# Shaping a minibinder for HisF

The starting design is a 94-residue minibinder modelled against HisF, a subunit of imidazole glycerol phosphate synthase from Gammaproteobacteria.

Target sequence: MIFRSASQAGSKAFEDASQILTFGADKISINSPALADPDLISRLADRFGVQCIVVGIDTWFDVESDSYQVYQFTGDEQRTKATTWQTVDWVKEVQKRGAGEIVLNMMNQDGVRNGYDLRQLKLIRDVCHVPLIASGGAGTPEHFLEAFRDADVDGALAASVFHKQIINIGDLKRYLSQQGVEIRLC

Starting design: MSRLRFLASDDEEVIEEMIDALEDALEILRRLRRYRISKKRIELYAAILDEDGDIVDYASLTIELGDDEEDYNRSIDEAIDEVREAIRELRRRR

A model of the two together, with the target as the first chain:
């Protein structure tokens, strides 16, 4: 158990994250709980060390305002909403509070597979002094190479798959296989 | 030097998604072997998320890259071997 995400919000977030780290996780990832209570970052860092605290950041380029904004609840279109944070400012804030690593999920590029937002990665790299992990947009191995060489990131998320939905992907794959369509069953 | 860490789900759908993600990681490693980077340490992640954006499975590959070509290539080749073995193990669980 090396990398865990704390998904609970509110007063349980510190206790839940603390249990995960106490039971042997090397790192804990927080996103929405940190936005709701940024002091959570400092409390966890004070207890476990900054090297254990990963902050996930969902960022959206807003064409109208020409700015990068932080979003929350991005796993659910019905709940997804902008915060008052611009992405650069939140990156600075989480580092100040004790984040030891940042995962930047570039929402505009996520699932499109046309590459990372290299402009954003370069902008964030300038203000991010902890390990920076690129997420969202990669579709080919060349996209990953660009992030490392052109934006000087420290890592990349190789894949992210939305697993659970009304139509089960495994059931769809089985159905298509039964119809004679060549497909790999899960 | 490299170190692959991963959780092994017993959910067949999650296993299949993880295999696909690890295959993508192999392609990244082949490119990094071909087009060297100057960083001494990198991490590749593969994460399977649910509809709320929570991680239901993941893999983490950390690679310590050598300064010279031989050590760099050896580190990448070792990582490739680790990822291939993980894919084989996941296929056996299917």
């Amino acid at each position: 158990m090396i990398f865990r995400s704390a998904s609970q919000a509110g007063s349980k977030a510190f206790e839940d994250a603390s249990q995960i780290l106490t039971f042997g996780a090397d790192k804990i990832s927080i996103n929405s709980p940190a936005l709701a209570d940024p002091d959570l970052i400092s409390r966890l860092a004070d207890r476990f060390g900054v090297q254990c605290i990963v902050v996930g950041i969902d960022t959206w380029f807003d064409v109208e305002s020409d700015s990068y904004q932080v979003y929350q609840f991005t796993g659910d279109e019905q709940r997804t909403k902008a915060t008052t944070w611009q992405t650069v400012d939140w990156v600075k804030e989480v580092q100040k509070r004790g984040a030891g690593e940042i995962v930047l999920n570039m929402m505009n590029q996520d699932g499109v597979r046309n590459g990372y937002d290299l402009r954003q990665l370069k902008l964030i790299r300038d203000v991010c002094h902890v390990p920076l992990i690129a997420s969202g947009g990669a579709g080919t191995p060349e996209h990953f190479l660009e992030a490392f060489r052109d934006a000087d990131v420290d890592g990349a998320l190789a894949a992210s798959v939305f697993h659970k939905q009304i139509i089960n992907i495994g059931d769809l794959k089985r159905y298509l296989s039964q119809q004679g369509v060549e497909i790999r069953l899960c | 030097m490299s170190r692959l860490r991963f959780l092994a789900s017993d959910d067949e759908e999650v296993i299949e998604e993880m295999i696909d993600a690890l295959e993508d990681a192999l392609e990244i490693l082949r490119r990094l072997r071909r087009y060297r980077i100057s960083k001494k340490r990198i991490e590749l992640y593969a994460a399977i998320l649910d509809e709320d954006g929570d991680i239901v499975d993941y893999a983490s590959l950390t690679i310590e890259l050598g300064d010279d070509e031989e050590d760099y290539n050896r580190s990448i080749d070792e990582a490739i071997d680790e990822v291939r073995e993980a894919i084989r193990e996941l296929r056996r669980r299917r």

The binder's first strand forms backbone hydrogen bonds along the target between Asp154 and His163. Its first helix lies against the target's Pro141, Phe144 and Val161, and the connecting loop meets the target's Phe148, Asp152 and Asp154. A second strand touches the target's N-terminus.

Every structure and effect on binding described here is computed, not measured. Each mutant is made from the best design so far, and all replacements are in the binder.

## The strands and connecting loop

What happens with Glu13→Asp, Glu17→Asp and Glu43→Asp? In the helix, Glu13 grazes the target's His163 and Glu17 rests on its Val161. Strand residue Glu43 forms a salt bridge with the target's Lys27.

Result: The mutant underperforms in silico and is dropped. It cannot be placed reliably on the target. The shorter side chains may lack the reach, but no single replacement can be blamed.

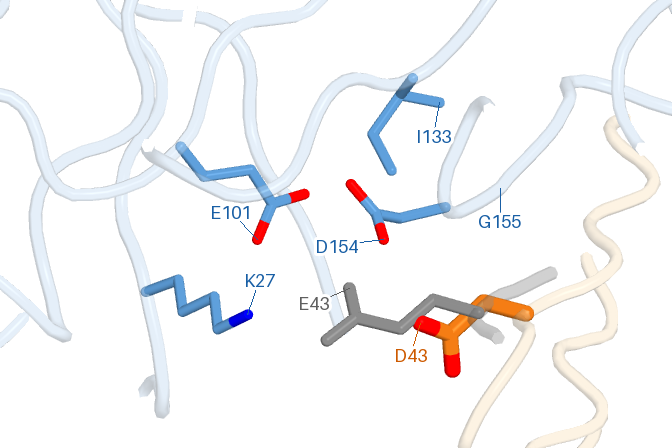
Glu43→Asp near the target's Lys27 and Glu101, with the old side chain gray, the new one orange and target residues blue. Each close-up shows one of several predicted models, with close polar atoms joined by dashes; the discussion ignores those that don't recur across predictions.

How do Tyr35→Glu, Ile37→Val and Tyr58→Ile fare? In the loop, Tyr35 touches the target's Leu145, and Ile37 its Phe148 and Arg149. Tyr58, on the second strand, lies against the target's Ile2 and Phe3 and hydrogen-bonds to their backbone.

Result: They are predicted to boost binding and are kept. In a shifted pose, Glu35 forms a salt bridge with the target's Arg149, though it also nears the target's acidic Glu142. Val37 skims the target's Phe148, and Ile58 touches its Phe3. The new charge pair may contribute.

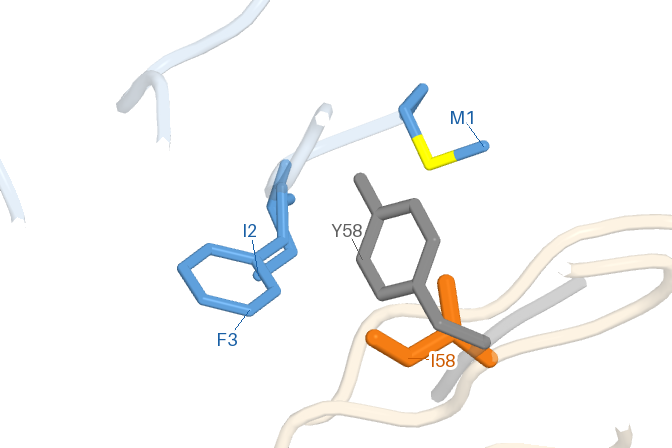
Tyr58→Ile beside the target's Met1, Ile2 and Phe3.

What does Val37→Trp do alone? This loop valine makes only light contact with the target's Phe148.

Result: The mutant comes out far behind in the prediction, so valine stays. No dependable pose emerges, suggesting that the loop cannot accommodate a bulky indole.

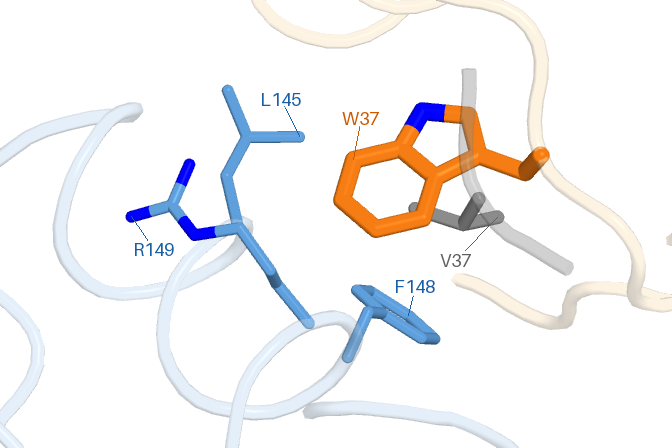
Val37→Trp near the target's Leu145, Phe148 and Arg149.

## The helix and first strand

What follows from Ile28→Met, Arg31→Leu and Tyr45→Ile? In the helix, Ile28 contacts the target's Pro141 and Phe144, while Arg31 pairs with its Glu142. Strand residue Tyr45 covers the target's Ile133 and Leu157 and hydrogen-bonds to its Glu101.

Result: The combination is predicted to stabilize the complex and carries forward. Met28 additionally reaches the target's Phe148, and Leu31 settles against its Pro141, Glu142 and Leu145. Ile45 touches the target's Phe3 and Leu157 but loses the side-chain hydrogen bond. Better nonpolar packing by the helix may outweigh the lost polar contacts.

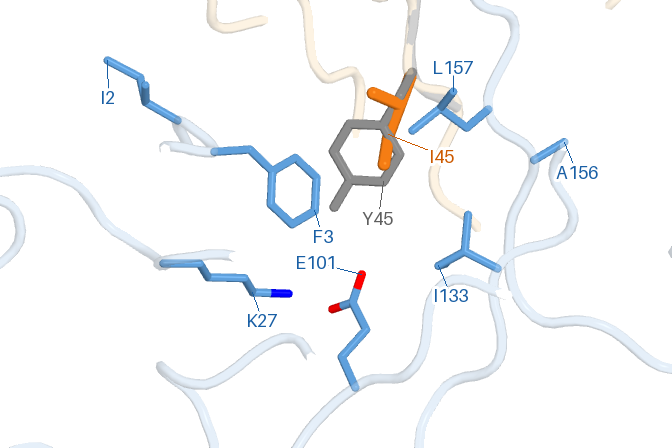
Tyr45→Ile among the target's Phe3, Glu101, Ile133 and Leu157.

What about Val14→Tyr with Ile48→Val? Helix residue Val14 rests on the target's Phe162, while strand residue Ile48 brushes its Ser160 and Phe162.

Result: This pair outperforms the best design so far in silico and is adopted. Both positions keep their partners, while binder Glu17 gains contact with the target's Phe162. Tyrosine may suit that aromatic neighbour, though its effect is not isolated.

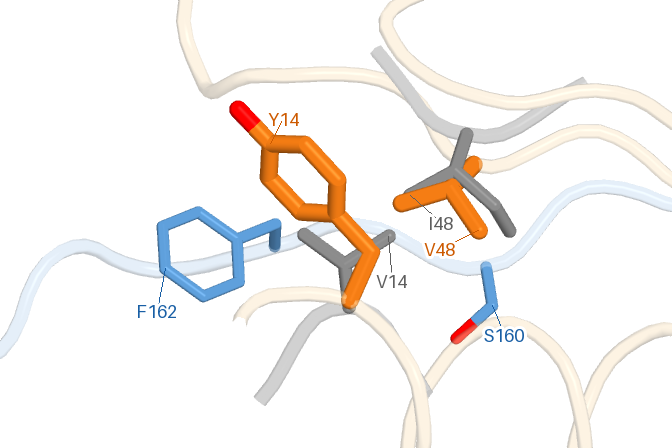
Val14→Tyr and Ile48→Val by the target's Ser160 and Phe162, with the old binder laid onto the new pose.

## The first strand and the loop beyond

How does the design respond to Asp50→Ser, Glu51→Arg and Ile55→Leu? In this loop, Glu51 hydrogen-bonds to the target's His163, Asp50 grazes its Val161 and Phe162, and Ile55 just reaches its Ser5.

Result: These replacements are expected to hurt badly and are discarded. The binder shifts, Arg51 meets the target's Ile166 instead of His163, and Ser50 and Leu55 make only glancing contacts. Changing the loop's charge may disturb its seating.

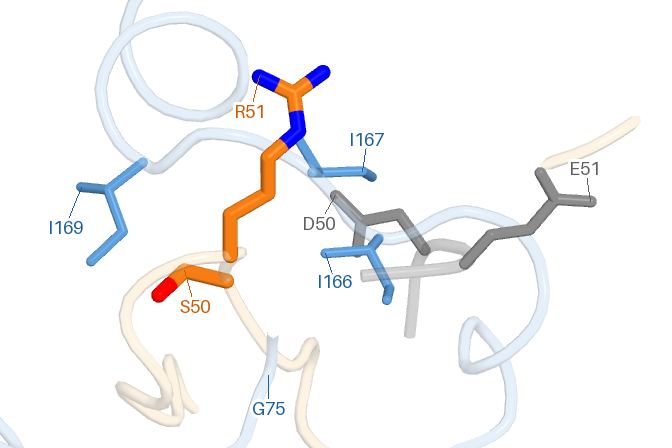
Glu51→Arg and Asp50→Ser near the target's Gly75, Ile166, Ile167 and Ile169, with the old binder laid onto the new pose.

What comes of Ala47→Leu, Leu49→Ile and Glu51→Lys? Ala47 and Leu49 pair with the target backbone at Ala158, Ser160 and Phe162, and Glu51 bonds to the target's His163.

Result: The mutant is predicted to diminish binding and is set aside. The backbone bonds slide by one residue, to the target's Ala159, Val161 and His163, and Lys51 lacks the old hydrogen bond. This altered register may fit less well.

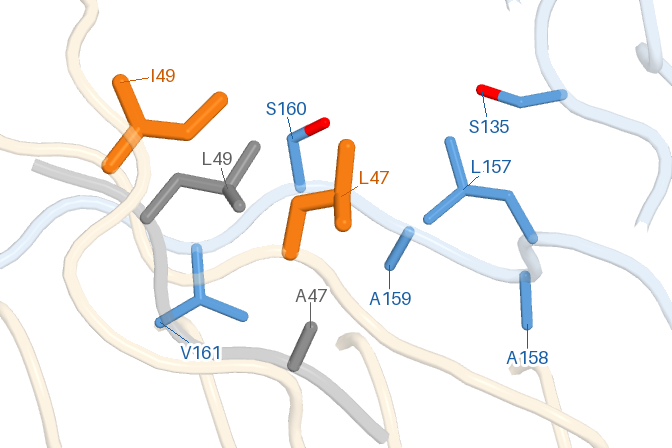
Ala47→Leu and Leu49→Ile along target residues Leu157 to Val161.

What is the effect of Ile45→Tyr alone? The strand isoleucine now touches the target's Phe3, Ile133 and Leu157.

Result: Tyrosine comes out ahead in the prediction and is retained. The pose adjusts, and the ring keeps those contacts while its hydroxyl bonds to the target's Lys27 and Glu101. It appears to suit a nonpolar patch with a charged rim, so the earlier gain probably came despite its removal.

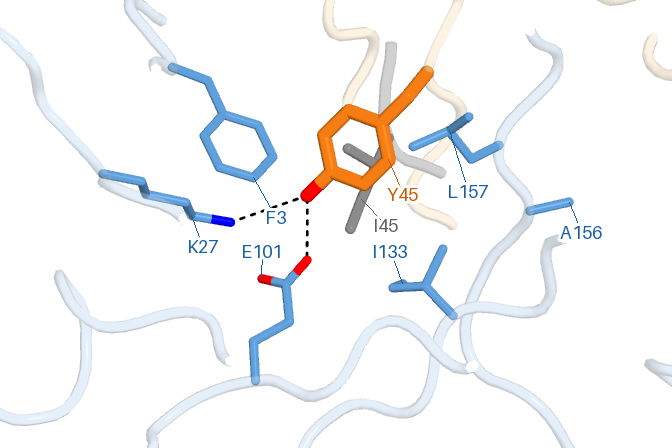
Ile45→Tyr among the target's Phe3, Lys27, Glu101, Ile133 and Leu157.

Where do Ala25→Gly and Tyr45→Phe lead? Helix residue Ala25 lightly contacts the target's Ala158, and Tyr45 bonds to its Lys27 and Glu101.

Result: The pair is predicted to destabilize the complex greatly and is rejected. Phe45 still covers the target's Ile133 and Leu157 but lacks the hydroxyl bonds, and Gly25 has no lasting target contact. Both the missing hydroxyl and a more flexible helix could matter.

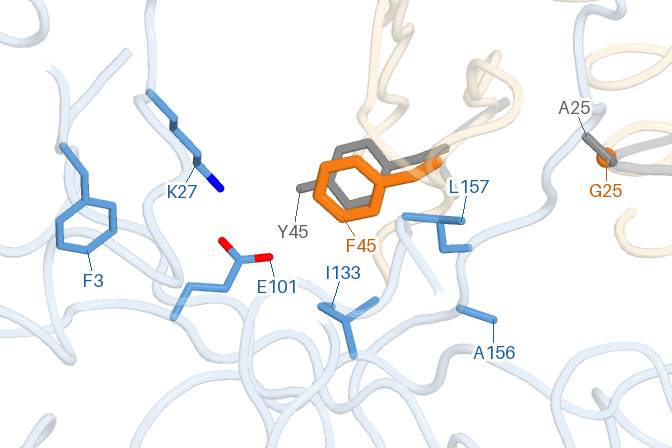
Tyr45→Phe and Ala25→Gly, shown with the target's Lys27, Glu101, Ile133 and Leu157.

## The flanks of the strand pairing

How do Phe6→Trp, Glu17→Val and Ile58→Phe compare? Loop residue Phe6 has no regular target partner. Glu17 hydrogen-bonds to the target's Ser160, and Ile58 rests on its Phe3.

Result: Together they underperform in silico and are not kept. Trp6 remains unengaged, Val17 touches the target's Ser160 to Phe162 without the hydrogen bond, and Phe58 trades the target's Phe3 for its Met1, Ile2 and Lys27. The new packing may not repay those losses.

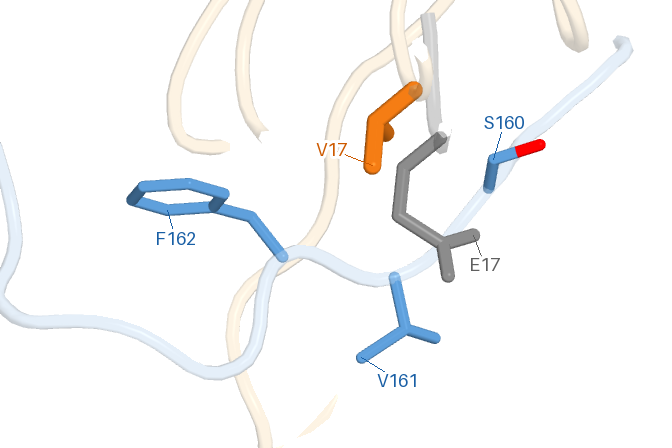
Glu17→Val beside the target's Ser160, Val161 and Phe162.

What happens with Arg3→Lys, Asp50→Val and Ile58→Glu? Loop residue Arg3 makes no consistent target contact. Asp50 skims the target's Val161 and Phe162, and Ile58 meets its Phe3.

Result: Predicted binding diminishes sharply, and the mutant is dropped. Neither Lys3 nor Val50 engages the target, and Glu58 moves to the target's Ile2. In the shifted pose, the helix loses contacts with the target's Phe162. A charge on the nonpolar N-terminal patch is one possible cause.

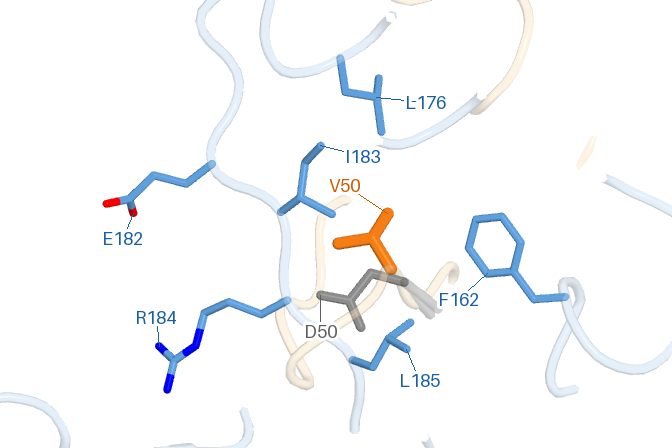
Asp50→Val with the target's Phe162, Leu176 and Glu182 to Leu185, the old binder laid onto the new pose.

What do Leu31→Arg and Ile42→Val bring? Leu31 lies against the target's Pro141, Phe144 and Leu145, and strand residue Ile42 against its Phe148.

Result: The prediction is about level, so the best design so far stands. Both positions keep their partners, and Arg31 adds a hydrogen bond to the backbone of the target's Pro141. Arginine's long carbon stem may substitute for leucine.

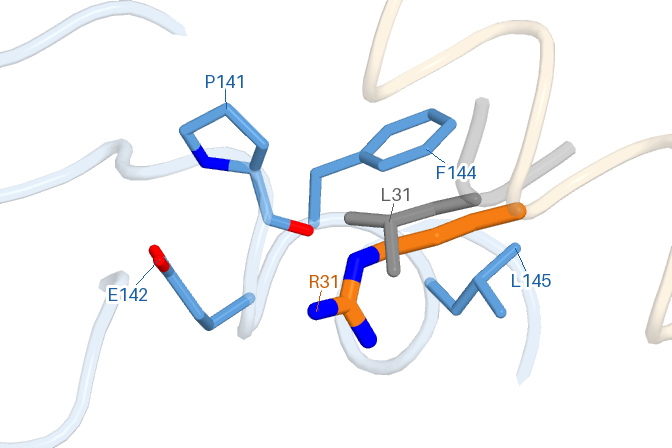
Leu31→Arg against the target's Pro141, Glu142, Phe144 and Leu145.

How does Lys39→Arg fare with Tyr45→Phe? Loop residue Lys39 forms salt bridges with the target's Asp152 and Asp154, while Tyr45 bonds to its Lys27 and Glu101.

Result: This mutant falls far behind in the prediction and is discarded. Arg39 preserves the salt bridges, whereas Phe45 again loses the hydroxyl bonds. That points to the hydroxyl, although phenylalanine is not tested alone.

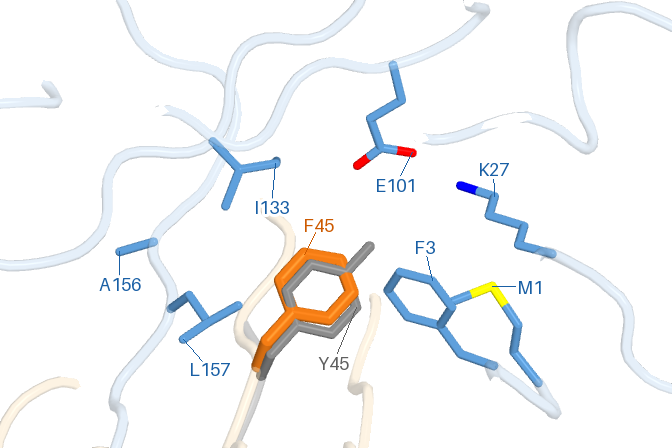
Tyr45→Phe among the target's Phe3, Lys27, Glu101, Ile133 and Leu157.

What does Arg5→Val do? This loop arginine currently has no persistent contact with the target.

Result: The replacement is expected to hurt greatly, so arginine stays. Val5 touches the target's Tyr175, while binder Leu32 and Leu44 lose contact with the target's Phe144. The contacts do not clearly explain so large an effect.

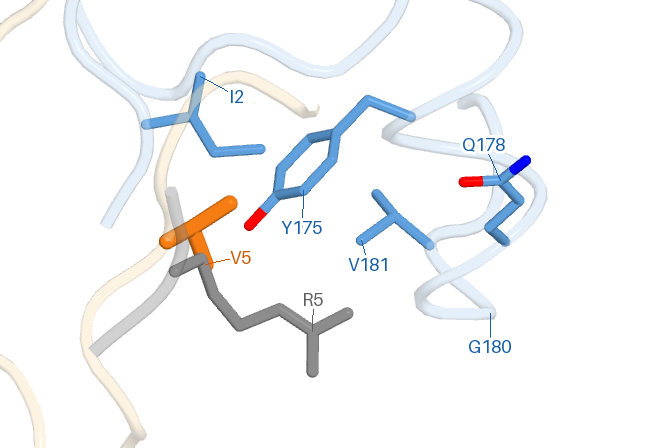
Arg5→Val with the target's Ile2, Tyr175 and Gln178.

What follows from Glu27→Leu and Ala46→Met? Helix residue Glu27 brushes the target's Pro141, and strand residue Ala46 its Ala158.

Result: The pair is predicted to destabilize the complex and is left out. Leu27 settles on the target's Pro141, but Met46 gains nothing, and binder Met28 and Leu44 lose contact with the target's Ala156. The larger side chain at position 46 may crowd its neighbours.

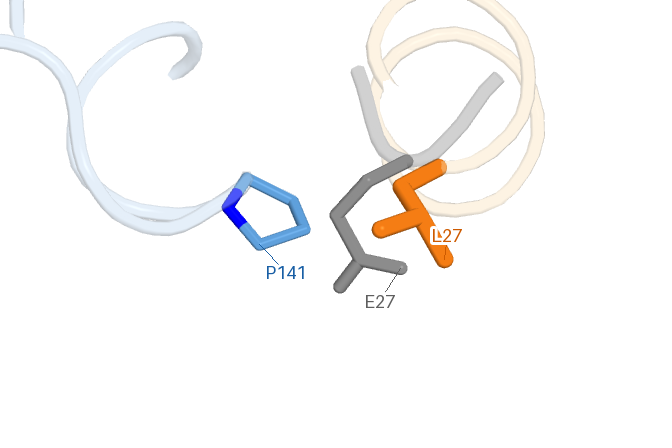
Glu27→Leu beside the target's Pro141.

## The whole interface

The best design overall far outperforms the start in silico, with a confidently predicted interface. It carries Val14→Tyr, Ile28→Met, Arg31→Leu, Tyr35→Glu, Ile37→Val, Ile48→Val and Tyr58→Ile.

Final design: MSRLRFLASDDEEYIEEMIDALEDALEMLRLLRRERVSKKRIELYAAVLDEDGDIVDIASLTIELGDDEEDYNRSIDEAIDEVREAIRELRRRR

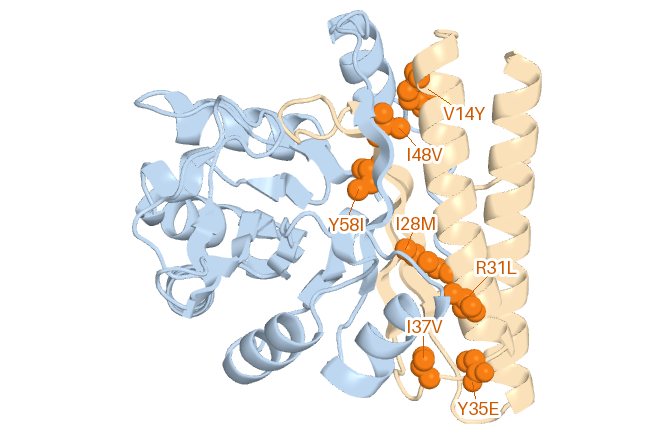
The final complex, with the target pale blue, the binder pale orange and side chains that differ from the start as orange spheres.

The predictions favor a binder strand whose positions 43, 45, 47 and 49 pair with the target backbone from Asp154 to Phe162. Tyrosine at 45 is the best-supported choice, offering a ring to the nonpolar patch and a hydroxyl to the target's Lys27 and Glu101.

Combined replacements suggest further preferences: side chains with nonpolar length at 28 and 31 against the target's Phe144, an aromatic at 14 by its Phe162, and isoleucine at 58 on its Phe3. Binder Glu35 and Lys39 complement the target's Arg149 and its Asp152 and Asp154, respectively, while Glu17 reaches its Ser160.

The predictions argue against tryptophan at binder position 37, valine at 5 and loss of the hydroxyl at 45. More tentatively, they discourage enlarging the alanines at 46 and 47, shortening the interface glutamates, or placing a positive charge at 51.